# Designing an antibody Fv against nucleoid-associated protein A2V71_04020

The target, nucleoid-associated protein A2V71_04020 from candidate-phyla bacteria: MFDKAKQLYGLQKKARAIQKELKETEVEAKAANGLVSVVFNGEQHIQEVLIDESLLKPENKRDLEKALQQCVAEAISRVQAIASEKMKAIAGDLNIPGM

The starting antibody Fv: VH: QVQLVQSGAEVAKPGTSVKLSCKASGYTFTRYAIQWVKQRPGQGLEWIGTIRPGDGDTGYAQKFQGKATLTADKSSKTVYMHLSSLASEDSAVYYCARIEVKKSGVNPYWGQGTSVTVSS VL: DIVMTQSHLSMSTSLGDPVSITCKASQDISSYLAWYQQKPGQSPRRLIYSASIRDIGVPDRFTGSGAGTDFTFTISSVQAEDLAVYYCQQYYSSLLTFGGGTKLEIK

Co-folded model of the target and the binder:
Amino acid sequence: MFDKAKQLYGLQKKARAIQKELKETEVEAKAANGLVSVVFNGEQHIQEVLIDESLLKPENKRDLEKALQQCVAEAISRVQAIASEKMKAIAGDLNIPGM
Amino acid sequence: QVQLVQSGAEVAKPGTSVKLSCKASGYTFTRYAIQWVKQRPGQGLEWIGTIRPGDGDTGYAQKFQGKATLTADKSSKTVYMHLSSLASEDSAVYYCARIEVKKSGVNPYWGQGTSVTVSS
Amino acid sequence: DIVMTQSHLSMSTSLGDPVSITCKASQDISSYLAWYQQKPGQSPRRLIYSASIRDIGVPDRFTGSGAGTDFTFTISSVQAEDLAVYYCQQYYSSLLTFGGGTKLEIK
């Protein structure tokens, strides 16, 4: 009981530190040869959208929409992978099978 | 596109000063900081200091306090580095680079470097 | 100031071989560590940030690991174009610092 409670407190402290680190970590994704980019933090909160002015014309609507979709999808995928890797480290510290 | 364009090469005499510029474009100038890095021929990278153009906050390596002064002009989106009392050890390539003001990993963009040569 | 130490000033390796470059911080910097590559005559290029995250467009052969004070940068199969000096940089503190650099030579 004491060993379990002490281990749980240690896990909780590590989880809070990783959450803080994820909040402070940012991931950039780009599309349209660098003319569109988005920045997400490790909590999947969008931080910035950058669109080159050359794409701000009606004829570029479809290209811009596709580029934004690609950027957002890539950024979320990268953030999820980073979060998963850090959570695996915590699970390994607890010696929990299957995590 | 994000660009940092640095001013041209400088040749200066010992005891004088020089002001280098780094013009930013393609991003929100006040959201990011600009760091300055020195590299002497055949030597490693030395961090000089960082400026946050949004509030003008600066930080310097101890070695460069009193040597380098960083300023920013929001209207021209330009950061300047003033190097005073030039000596031969100040001969180097100086880089500016965009960095995140928070502990984030947003991809830094580097200027092309400015060569400063101090000769008697 | 946080001192970043790269114990090897240079390393020599053969094409296709793995190589690892180490970096040690004078204090715990969590994972706020970046790896830069500088090829001759070029501006530095960041390859890795947050100790282990590759920047966009960085080949899979470049990896980073570590946390706290001990960090490792690995090239799994060295290519000819990897001739460069490699620097670590901590960004845990607002007073940033670089390691001294490790020059990779291809034999």
């Amino acid at each position: 009981m004491f060993d379990k409670a002490k281990q749980l407190y240690g896990l909780q402290k590590k989880a809070r530190a990783i959450q803080k680190e994820l909040k402070e970590t940012e991931v950039e994704a780009k599309a349209a040869n660098g003319l569109v980019s988005v920045v997400f933090n490790g909590e999947q909160h969008i931080q910035e959208v950058l669109i080159d002015e050359s794409l701000l014309k009606p004829e570029n609507k479809r290209d811009l929409e596709k580029a934004l979709q690609q950027c957002v999808a890539e950024a979320i995928s990268r953030v999820q992978a980073i979060a998963s890797e850090k959570m695996k480290a915590i699970a390994g510290d607890l010696n929990i099978p299957g995590m | 596109q994000v660009q940092l364009v640095q001013s041209g090469a400088e040749v200066a005499k010992p005891g004088t000063s020089v002001k280098l510029s780094c013009k930013a474009s393609g991003y929100t100038f006040t959201r990011y900081a600009i760091q300055w890095v020195k590299q002497r021929p055949g030597q490693g990278l030395e961090w000089i200091g960082t400026i946050r153009p949004g509030d003008g906050d600066t930080g310097y390596a101890q070695k460069f306090q009193g040597k380098a002064t960083l300023t920013a002009d929001k209207s021209s989106k330009t950061v300047y580095m003033h190097l005073s009392s030039l000596a031969s050890e100040d001969s180097a390539v100086y880089y500016c680079a965009r960095i995140e003001v928070k502990k984030s990993g947003v991809n830094p963009y580097w200027g092309q470097g400015t060569s400063v040569t101090v000769s008697s | 100031d946080i001192v970043m130490t790269q114990s090897h000033l240079s390393m020599s390796t053969s094409l296709g071989d793995p190589v690892s470059i180490t970096c040690k911080a004078s204090q715990d910097i969590s994972s706020y560590l970046a790896w830069y590559q500088q090829k001759p005559g070029q501006s530095p290029r960041r390859l890795i940030y947050s100790a282990s995250i590759r920047d966009i467009g960085v080949p899979d052969r470049f990896t980073g690991s570590g946390a706290g004070t001990d960090f490792t940068f690995t090239i799994s199969s060295v290519q000819a174009e990897d001739l460069a000096v490699y620097y670590c940089q901590q960004y845990y503190s607002s007073l940033l610092t670089f390691g001294g650099g490790t020059k990779l030579e291809i034999k």

The target site centres on a strand running from Glu26 to Lys30, with Val39, Gln47 and Glu48 on other strands and Glu24, Arg78 and Ile82 on helices. Numbering is sequential along each chain shown.

Every structure and outcome here is computed, and none is an experimental measurement. Each mutant is compared with the parent sequence, the best design so far. The starting antibody has no reliably predicted binding position.

## Heavy-chain Arg31 to Tyr and Tyr109 to Phe; light-chain Ser31 to Thr and Ile53 to Val

With no starting contacts to go on, what follows from removing one positive charge and making three conservative substitutions?

Prediction: The mutant scores below the parent sequence and is set aside. It too lacks a dependable pose, so contacts cannot explain the difference.

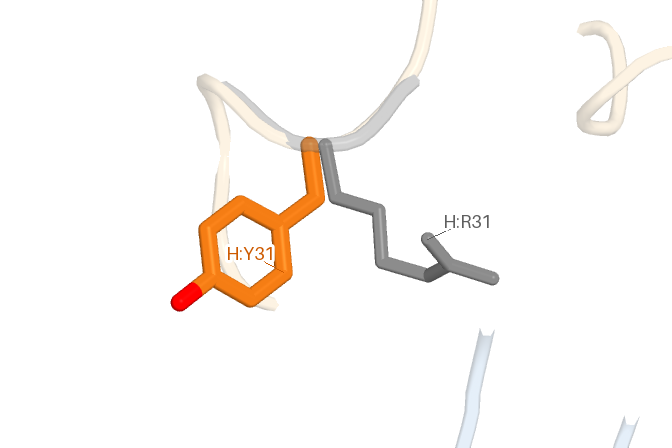
Heavy-chain Arg31 to Tyr is overlaid with the old side chain gray and the new orange; target residues, blue in these close-ups, are too distant to draw here. Throughout, dashed lines are the polar contacts of just the one model drawn; a bond that most other predictions lack is treated as absent in the text.

## Heavy-chain Arg31 to His, Glu100 to Arg and Ser104 to Thr

None of these residues has an assignable partner. What happens when the substitutions include a charge reversal in CDR-H3, the third heavy-chain binding loop?

Prediction: This mutant is expected to be a stronger binder and becomes the parent sequence. A defined pose appears, in which heavy-chain Arg100 rests against target Glu26 and forms salt bridges with Glu26 and Glu48. Heavy-chain His31 hydrogen-bonds to target Glu48, while heavy-chain Thr104 has no consistent partner. Replacing an acid with a base beside two glutamates plausibly turns repulsion into attraction, though that substitution is not tested alone.

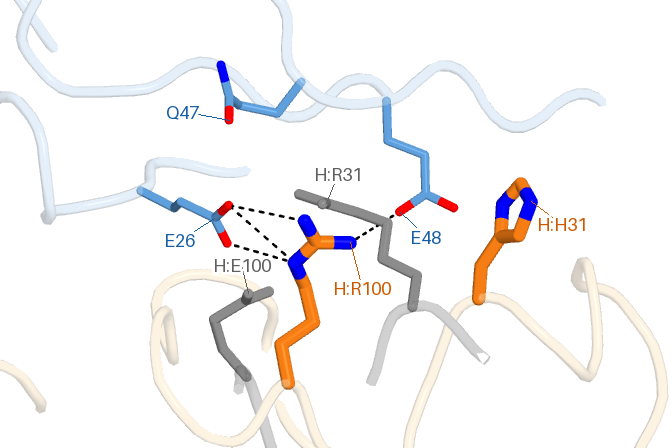
Heavy-chain Glu100 to Arg and Arg31 to His appear with target Glu26, Gln47 and Glu48.

## Heavy-chain Val106 to Pro; light-chain Tyr32 to His and Arg54 to Thr

Heavy-chain Val106 lies against target Val39. Light-chain Tyr32 hydrogen-bonds to target Glu24, and the backbone of light-chain Arg54 to target Arg78. How does replacing all three play out?

Prediction: Predicted affinity rises, and the substitutions are kept. Heavy-chain Pro106 meets target Glu26 as well as Val39. Light-chain His32 only grazes target Glu24, and light-chain Thr54 retains the backbone bond, which needs no arginine side chain. Heavy-chain Thr104 gains a backbone-to-backbone hydrogen bond with target Glu26, while heavy-chain Arg100 loses its bridge to target Glu48. Proline may steady the loop against the strand, but its share of the gain is unknown.

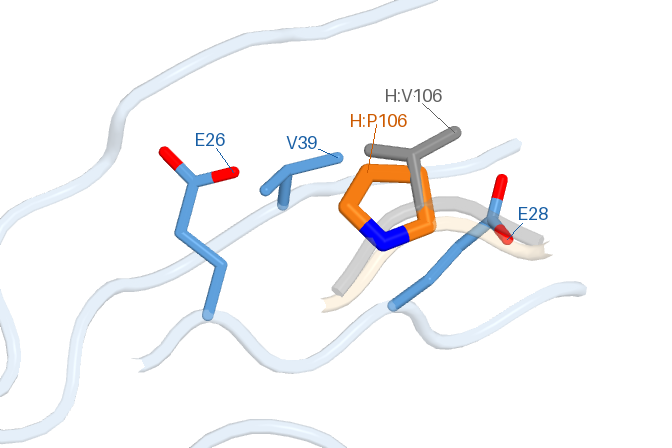
Heavy-chain Val106 to Pro appears with target Glu26, Glu28 and Val39.

## Heavy-chain Tyr27 to Val and Pro106 to Arg; light-chain Ile53 to Thr

Heavy-chain Tyr27 brushes target Leu50, heavy-chain Pro106 covers target Glu26 and Val39, and light-chain Ile53 leans on target Ile82. Does this acidic site suit another arginine?

Prediction: The mutant scores far below the parent sequence and is dropped. No reliable pose remains, perhaps because two nonpolar contact residues turn polar together.

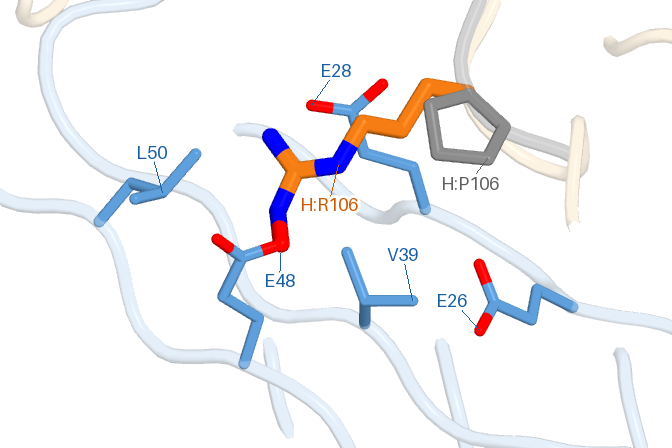
Heavy-chain Pro106 to Arg is shown with target Glu26, Glu28, Val39 and Glu48.

## Heavy-chain Tyr32 to Phe, Gly105 to Tyr and Pro106 to Leu; light-chain Thr54 to Ala

Heavy-chain Tyr32 hydrogen-bonds to target Glu48, and heavy-chain Gly105 and Pro106 lie over target Glu26, Val27 and Val39. The light-chain Thr54 backbone bonds to target Arg78. What does a more hydrophobic set do?

Prediction: Predicted affinity falls sharply, and the parent sequence stands. The antibody can no longer be placed with confidence. Phenylalanine lacks the hydroxyl to bond with a glutamate, and the bulkier loop may fit the strand poorly.

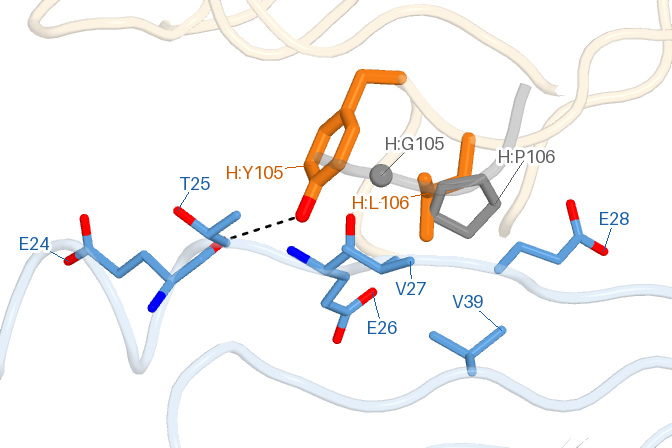
Heavy-chain Pro106 to Leu and Gly105 to Tyr appear with target Glu24 through Glu28 and Val39.

## Heavy-chain Lys103 to Pro, Gly105 to Pro and Tyr109 to Phe

Heavy-chain Lys103 lies along target Glu24 and Glu26 and hydrogen-bonds to Gln47. Heavy-chain Gly105 skims the strand, and heavy-chain Tyr109 hydrogen-bonds to target Lys30. How does a stiffer loop fare?

Prediction: It is expected to be a much weaker binder and is discarded. The pose becomes uncertain. Prolines restrict the backbone and remove its amide hydrogens, which may hinder pairing with the strand, and phenylalanine offers target Lys30 no hydroxyl.

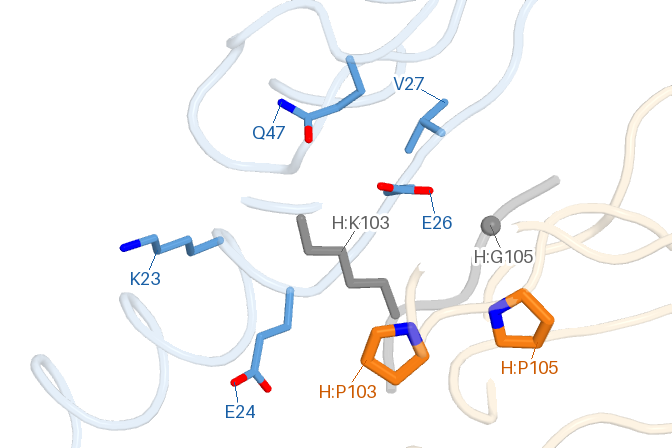
Heavy-chain Lys103 to Pro and Gly105 to Pro appear with target Glu24, Glu26, Val27 and Gln47.

## Heavy-chain Gly26 to Thr, Asn107 to Asp and Tyr109 to Asn

Heavy-chain Gly26 just reaches target Leu50, the heavy-chain Asn107 backbone bonds to target Glu28, and heavy-chain Tyr109 bonds to target Lys30. What comes of these polar replacements?

Prediction: The mutant scores far below the parent sequence, which stays. It has no settled pose. Aspartate may repel target Glu28, and asparagine may be too short to reach target Lys30.

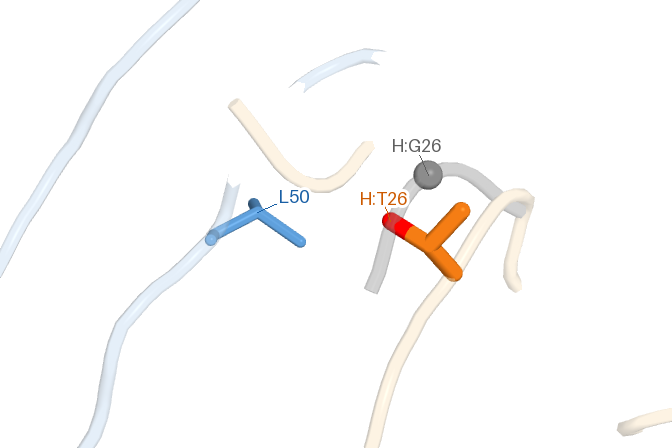
Heavy-chain Gly26 to Thr is overlaid beside target Leu50.

## Heavy-chain Pro106 to Phe and Asn107 to Lys; light-chain His32 to Arg

Heavy-chain Pro106 contacts target Glu26 and Val39, heavy-chain Asn107 bonds to target Glu28, and light-chain His32 grazes target Glu24. What do a ring and two positive charges bring?

Prediction: Predicted affinity falls steeply, and nothing is kept. No dependable pose emerges. The charges look complementary, so altered loop shape is one possible cause.

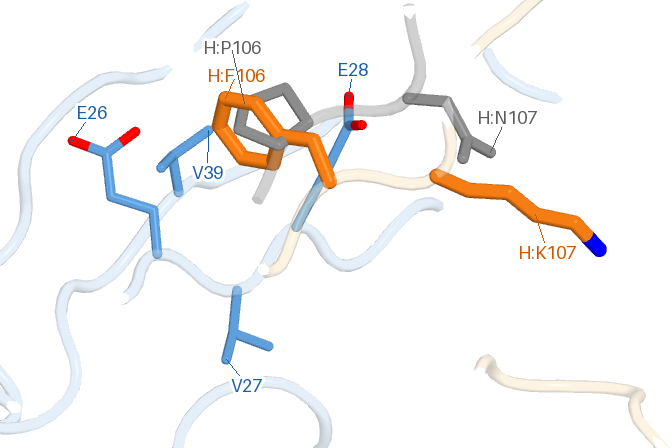
Heavy-chain Pro106 to Phe and Asn107 to Lys appear with target Glu26, Val27, Glu28 and Val39.

## Heavy-chain Gly26 to Val; light-chain Tyr49 to His and Ile53 to Trp

Heavy-chain Gly26 brushes target Leu50. Light-chain Tyr49, a framework residue, hydrogen-bonds to the target Glu26 backbone, and light-chain Ile53 meets target Ile82. How does the interface take different rings here?

Prediction: A far weaker binder is expected, so the parent sequence remains. The mutant's placement is unresolved. Histidine may not span the distance that tyrosine bridges, although either accompanying substitution could contribute.

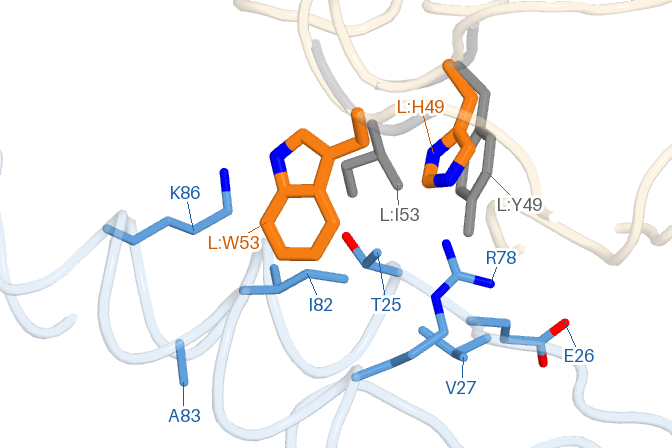
Light-chain Ile53 to Trp and Tyr49 to His are overlaid near target Thr25, Glu26, Val27 and Ile82.

## Heavy-chain Gly105 to Lys and Pro106 to Phe; light-chain Ser31 to His

The heavy-chain pair sits over target Glu26, Val27 and Val39, while light-chain Ser31 lightly contacts target Glu21. What if all three grow?

Prediction: The mutant scores far below the parent sequence and is left behind. It has no trustworthy pose, and any attraction from lysine may be outweighed by reshaping the compact glycine-proline segment.

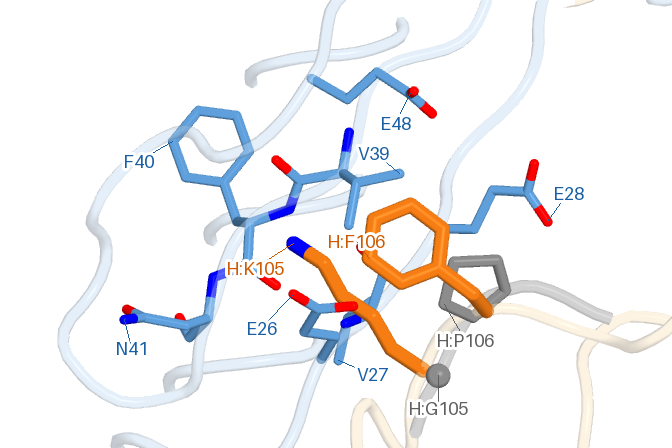
Heavy-chain Pro106 to Phe and Gly105 to Lys are overlaid near target Glu26, Glu28, Val39 and Glu48.

## Heavy-chain Pro53 to Leu, Thr58 to Ala and Lys103 to His; light-chain Ser30 to Arg

Of these, only heavy-chain Lys103 has consistent partners: target Glu24, Glu26 and Gln47. What happens when it changes along with three residues that have none?

Prediction: Predicted affinity rises greatly, and this mutant becomes the parent sequence. None of the new residues holds a lasting target contact. Heavy-chain Arg100 regains its salt bridge to target Glu48, while heavy-chain Thr104 and Asn107 lose the bonds made by their backbones. The target Glu26 backbone now bonds with the heavy-chain Gly105 backbone and Thr104 side chain. The loop may be settling into a better fit, but the contacts do not fully explain so large a gain or identify its source.

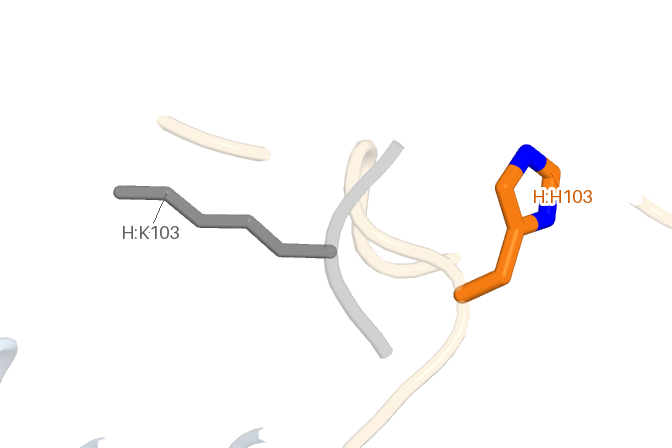
Heavy-chain Lys103 to His is overlaid, with no target residue near enough to draw.

## Heavy-chain Gly105 to Thr and Pro106 to Arg; light-chain Ile53 to Trp

Heavy-chain Gly105 pairs with the target Glu26 backbone, heavy-chain Pro106 now rests on target Glu28 and Val39, and light-chain Ile53 still meets target Ile82. How do larger residues fare in this arrangement?

Prediction: The mutant is expected to be a much weaker binder and is dropped. Its pose is undefined, possibly because branched threonine and long arginine disturb the backbone pairing.

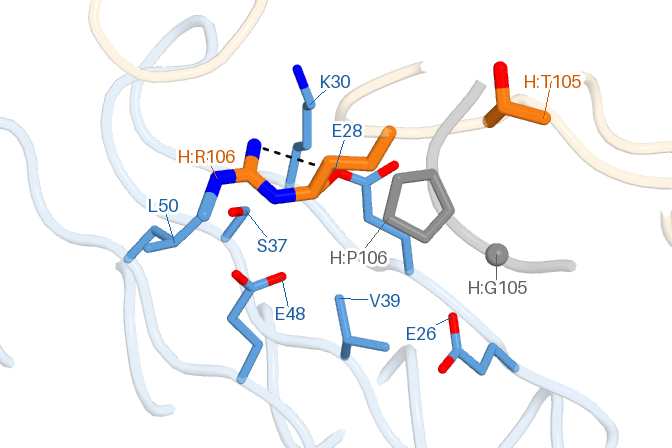
Heavy-chain Pro106 to Arg and Gly105 to Thr appear with target Glu26, Glu28, Val39 and Glu48.

## Heavy-chain Gly105 to Asn and Pro106 to Ala; light-chain Tyr49 to Lys

Heavy-chain Gly105 and light-chain Tyr49 both bond to the target Glu26 backbone, and heavy-chain Pro106 covers target Glu28 and Val39. What about modestly sized loop replacements alongside a framework lysine?

Prediction: Predicted affinity falls a long way, leaving the parent sequence in place. There is no reliable pose. Alanine is small, so bulk at heavy-chain position 106 cannot explain this loss; reduced rigidity or disrupted bonds to target Glu26 might.

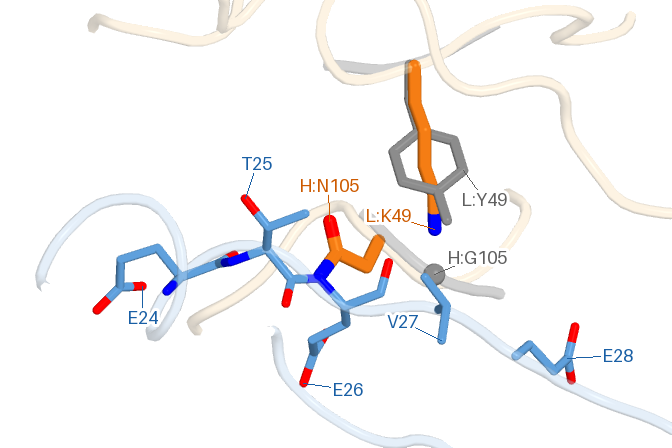
Heavy-chain Gly105 to Asn and light-chain Tyr49 to Lys are overlaid along target Glu24 through Glu28.

## Heavy-chain Thr28 to Arg; light-chain Ser50 to Ala and Ile53 to Trp

Heavy-chain Thr28 grazes target Glu48, light-chain Ser50 grazes target Thr25, and light-chain Ile53 sits against target Ile82. What does the longer reach of arginine and tryptophan do?

Prediction: The mutant scores below the parent sequence and is not kept, although it retains a pose and adds contacts. Heavy-chain Arg28 forms a salt bridge with target Glu48 and bonds to the target Val49 backbone. Light-chain Trp53 spreads over target Leu22, Thr25, Val27, Ile82 and Lys86, and light-chain Ala50 brushes target Glu21 and Thr25. Light-chain Tyr49 settles against target Thr25, but light-chain Ile56 loses its packing against target Glu28. The contacts do not readily explain the decline; burying polar groups may cost more than the additions repay.

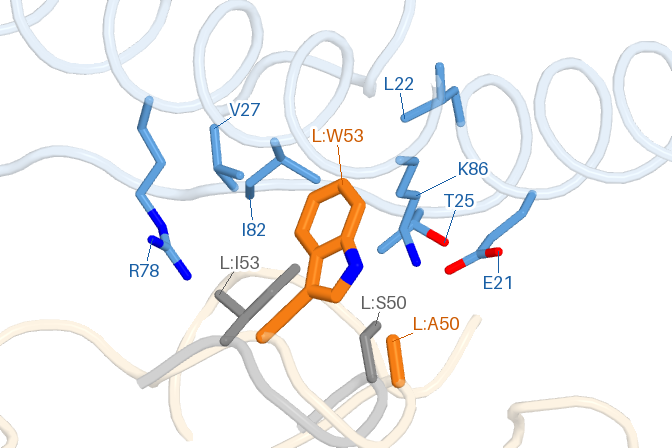
Light-chain Ile53 to Trp and Ser50 to Ala appear with target Glu21, Leu22, Thr25, Val27, Ile82 and Lys86.

## Heavy-chain Thr104 to Lys and Asn107 to Tyr; light-chain Ile53 to Phe

Heavy-chain Thr104 nestles against target Thr25 and Glu26, bonding to the latter's backbone. Heavy-chain Asn107 skims target Glu28, and light-chain Ile53 contacts target Ile82. How do a lysine and two aromatics compare?

Prediction: A much weaker binder is expected, and the parent sequence is retained. No clear pose survives. Lysine probably cannot reproduce threonine's short-range hydrogen bond, and the rings may add crowding.

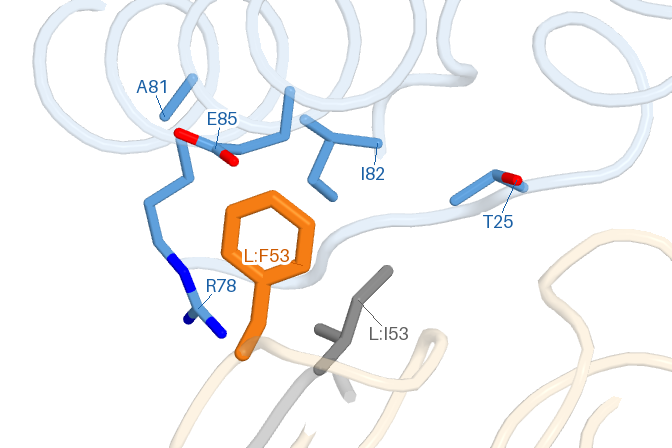
Light-chain Ile53 to Phe is shown with target Thr25, Arg78, Ile82 and Glu85.

## Heavy-chain Pro106 to Tyr and Asn107 to Ser; light-chain Ile53 to Thr and Ile56 to Thr

The heavy-chain pair sits by target Glu28 and Val39. Light-chain Ile53 meets target Ile82, and light-chain Ile56 lies across target Glu28, Ala29 and Lys30. What if each carries a hydroxyl?

Prediction: Predicted affinity falls sharply, and the mutant is set aside. Its position on the target is uncertain. Threonine offers less nonpolar surface than isoleucine, which may compound the loss of proline.

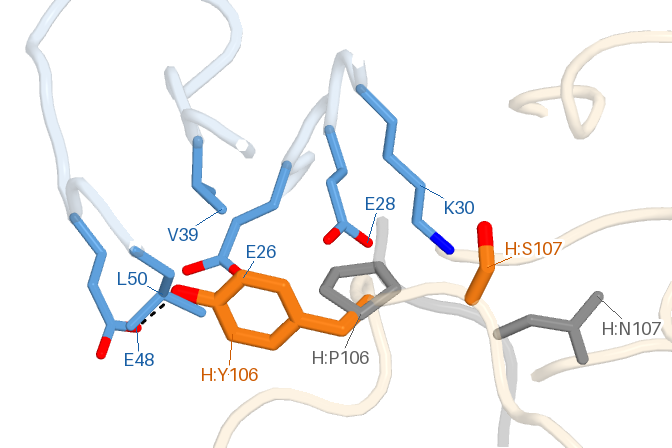
Heavy-chain Pro106 to Tyr and Asn107 to Ser appear with target Glu26, Glu28, Lys30 and Val39.

## What this target wants from a binder

The best design carries heavy-chain Arg31 to His, Pro53 to Leu, Thr58 to Ala, Glu100 to Arg, Lys103 to His, Ser104 to Thr and Val106 to Pro, with light-chain Ser30 to Arg, Tyr32 to His and Arg54 to Thr. It is expected to be a far stronger binder than the start, and its interface is modelled with moderate confidence.

Its sequence: VH: QVQLVQSGAEVAKPGTSVKLSCKASGYTFTHYAIQWVKQRPGQGLEWIGTIRLGDGDAGYAQKFQGKATLTADKSSKTVYMHLSSLASEDSAVYYCARIRVKHTGPNPYWGQGTSVTVSS VL: DIVMTQSHLSMSTSLGDPVSITCKASQDIRSHLAWYQQKPGQSPRRLIYSASITDIGVPDRFTGSGAGTDFTFTISSVQAEDLAVYYCQQYYSSLLTFGGGTKLEIK

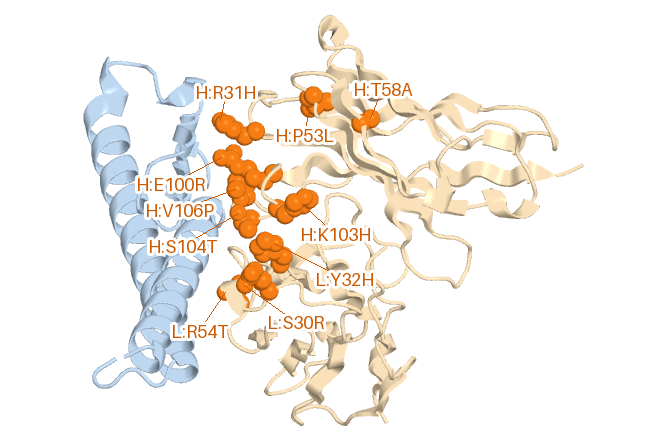
The whole complex shows the target in pale blue and the antibody in pale orange, with side chains that differ from the start as orange spheres.

The predictions favor a binder organized around target Glu26. Arginine at heavy-chain position 100 pairs with that glutamate and target Glu48, supported by heavy-chain Lys102 against the former and the heavy-chain Tyr32 hydroxyl on the latter. The target Glu26 backbone takes hydrogen bonds from heavy-chain Thr104 and Gly105 and light-chain Tyr49, suggesting a need for a short hydroxyl side chain, a glycine and a far-reaching phenol, respectively.

Around this core, they favor compact nonpolar residues: heavy-chain Pro106 on target Glu28 and Val39, light-chain Ile53 on target Ile82, and light-chain Ile56 along target Glu28 through Lys30. Light-chain position 54 reaches target Arg78 through its backbone, as either arginine or threonine.

They disfavor replacing the heavy-chain Gly105-Pro106 pair, removing the hydrogen-bonding tyrosines, or making light-chain Ile53 polar or aromatic, though each lesson rests on substitutions made in groups. Extra positive charge and extra contacts do not by themselves ensure higher predicted affinity.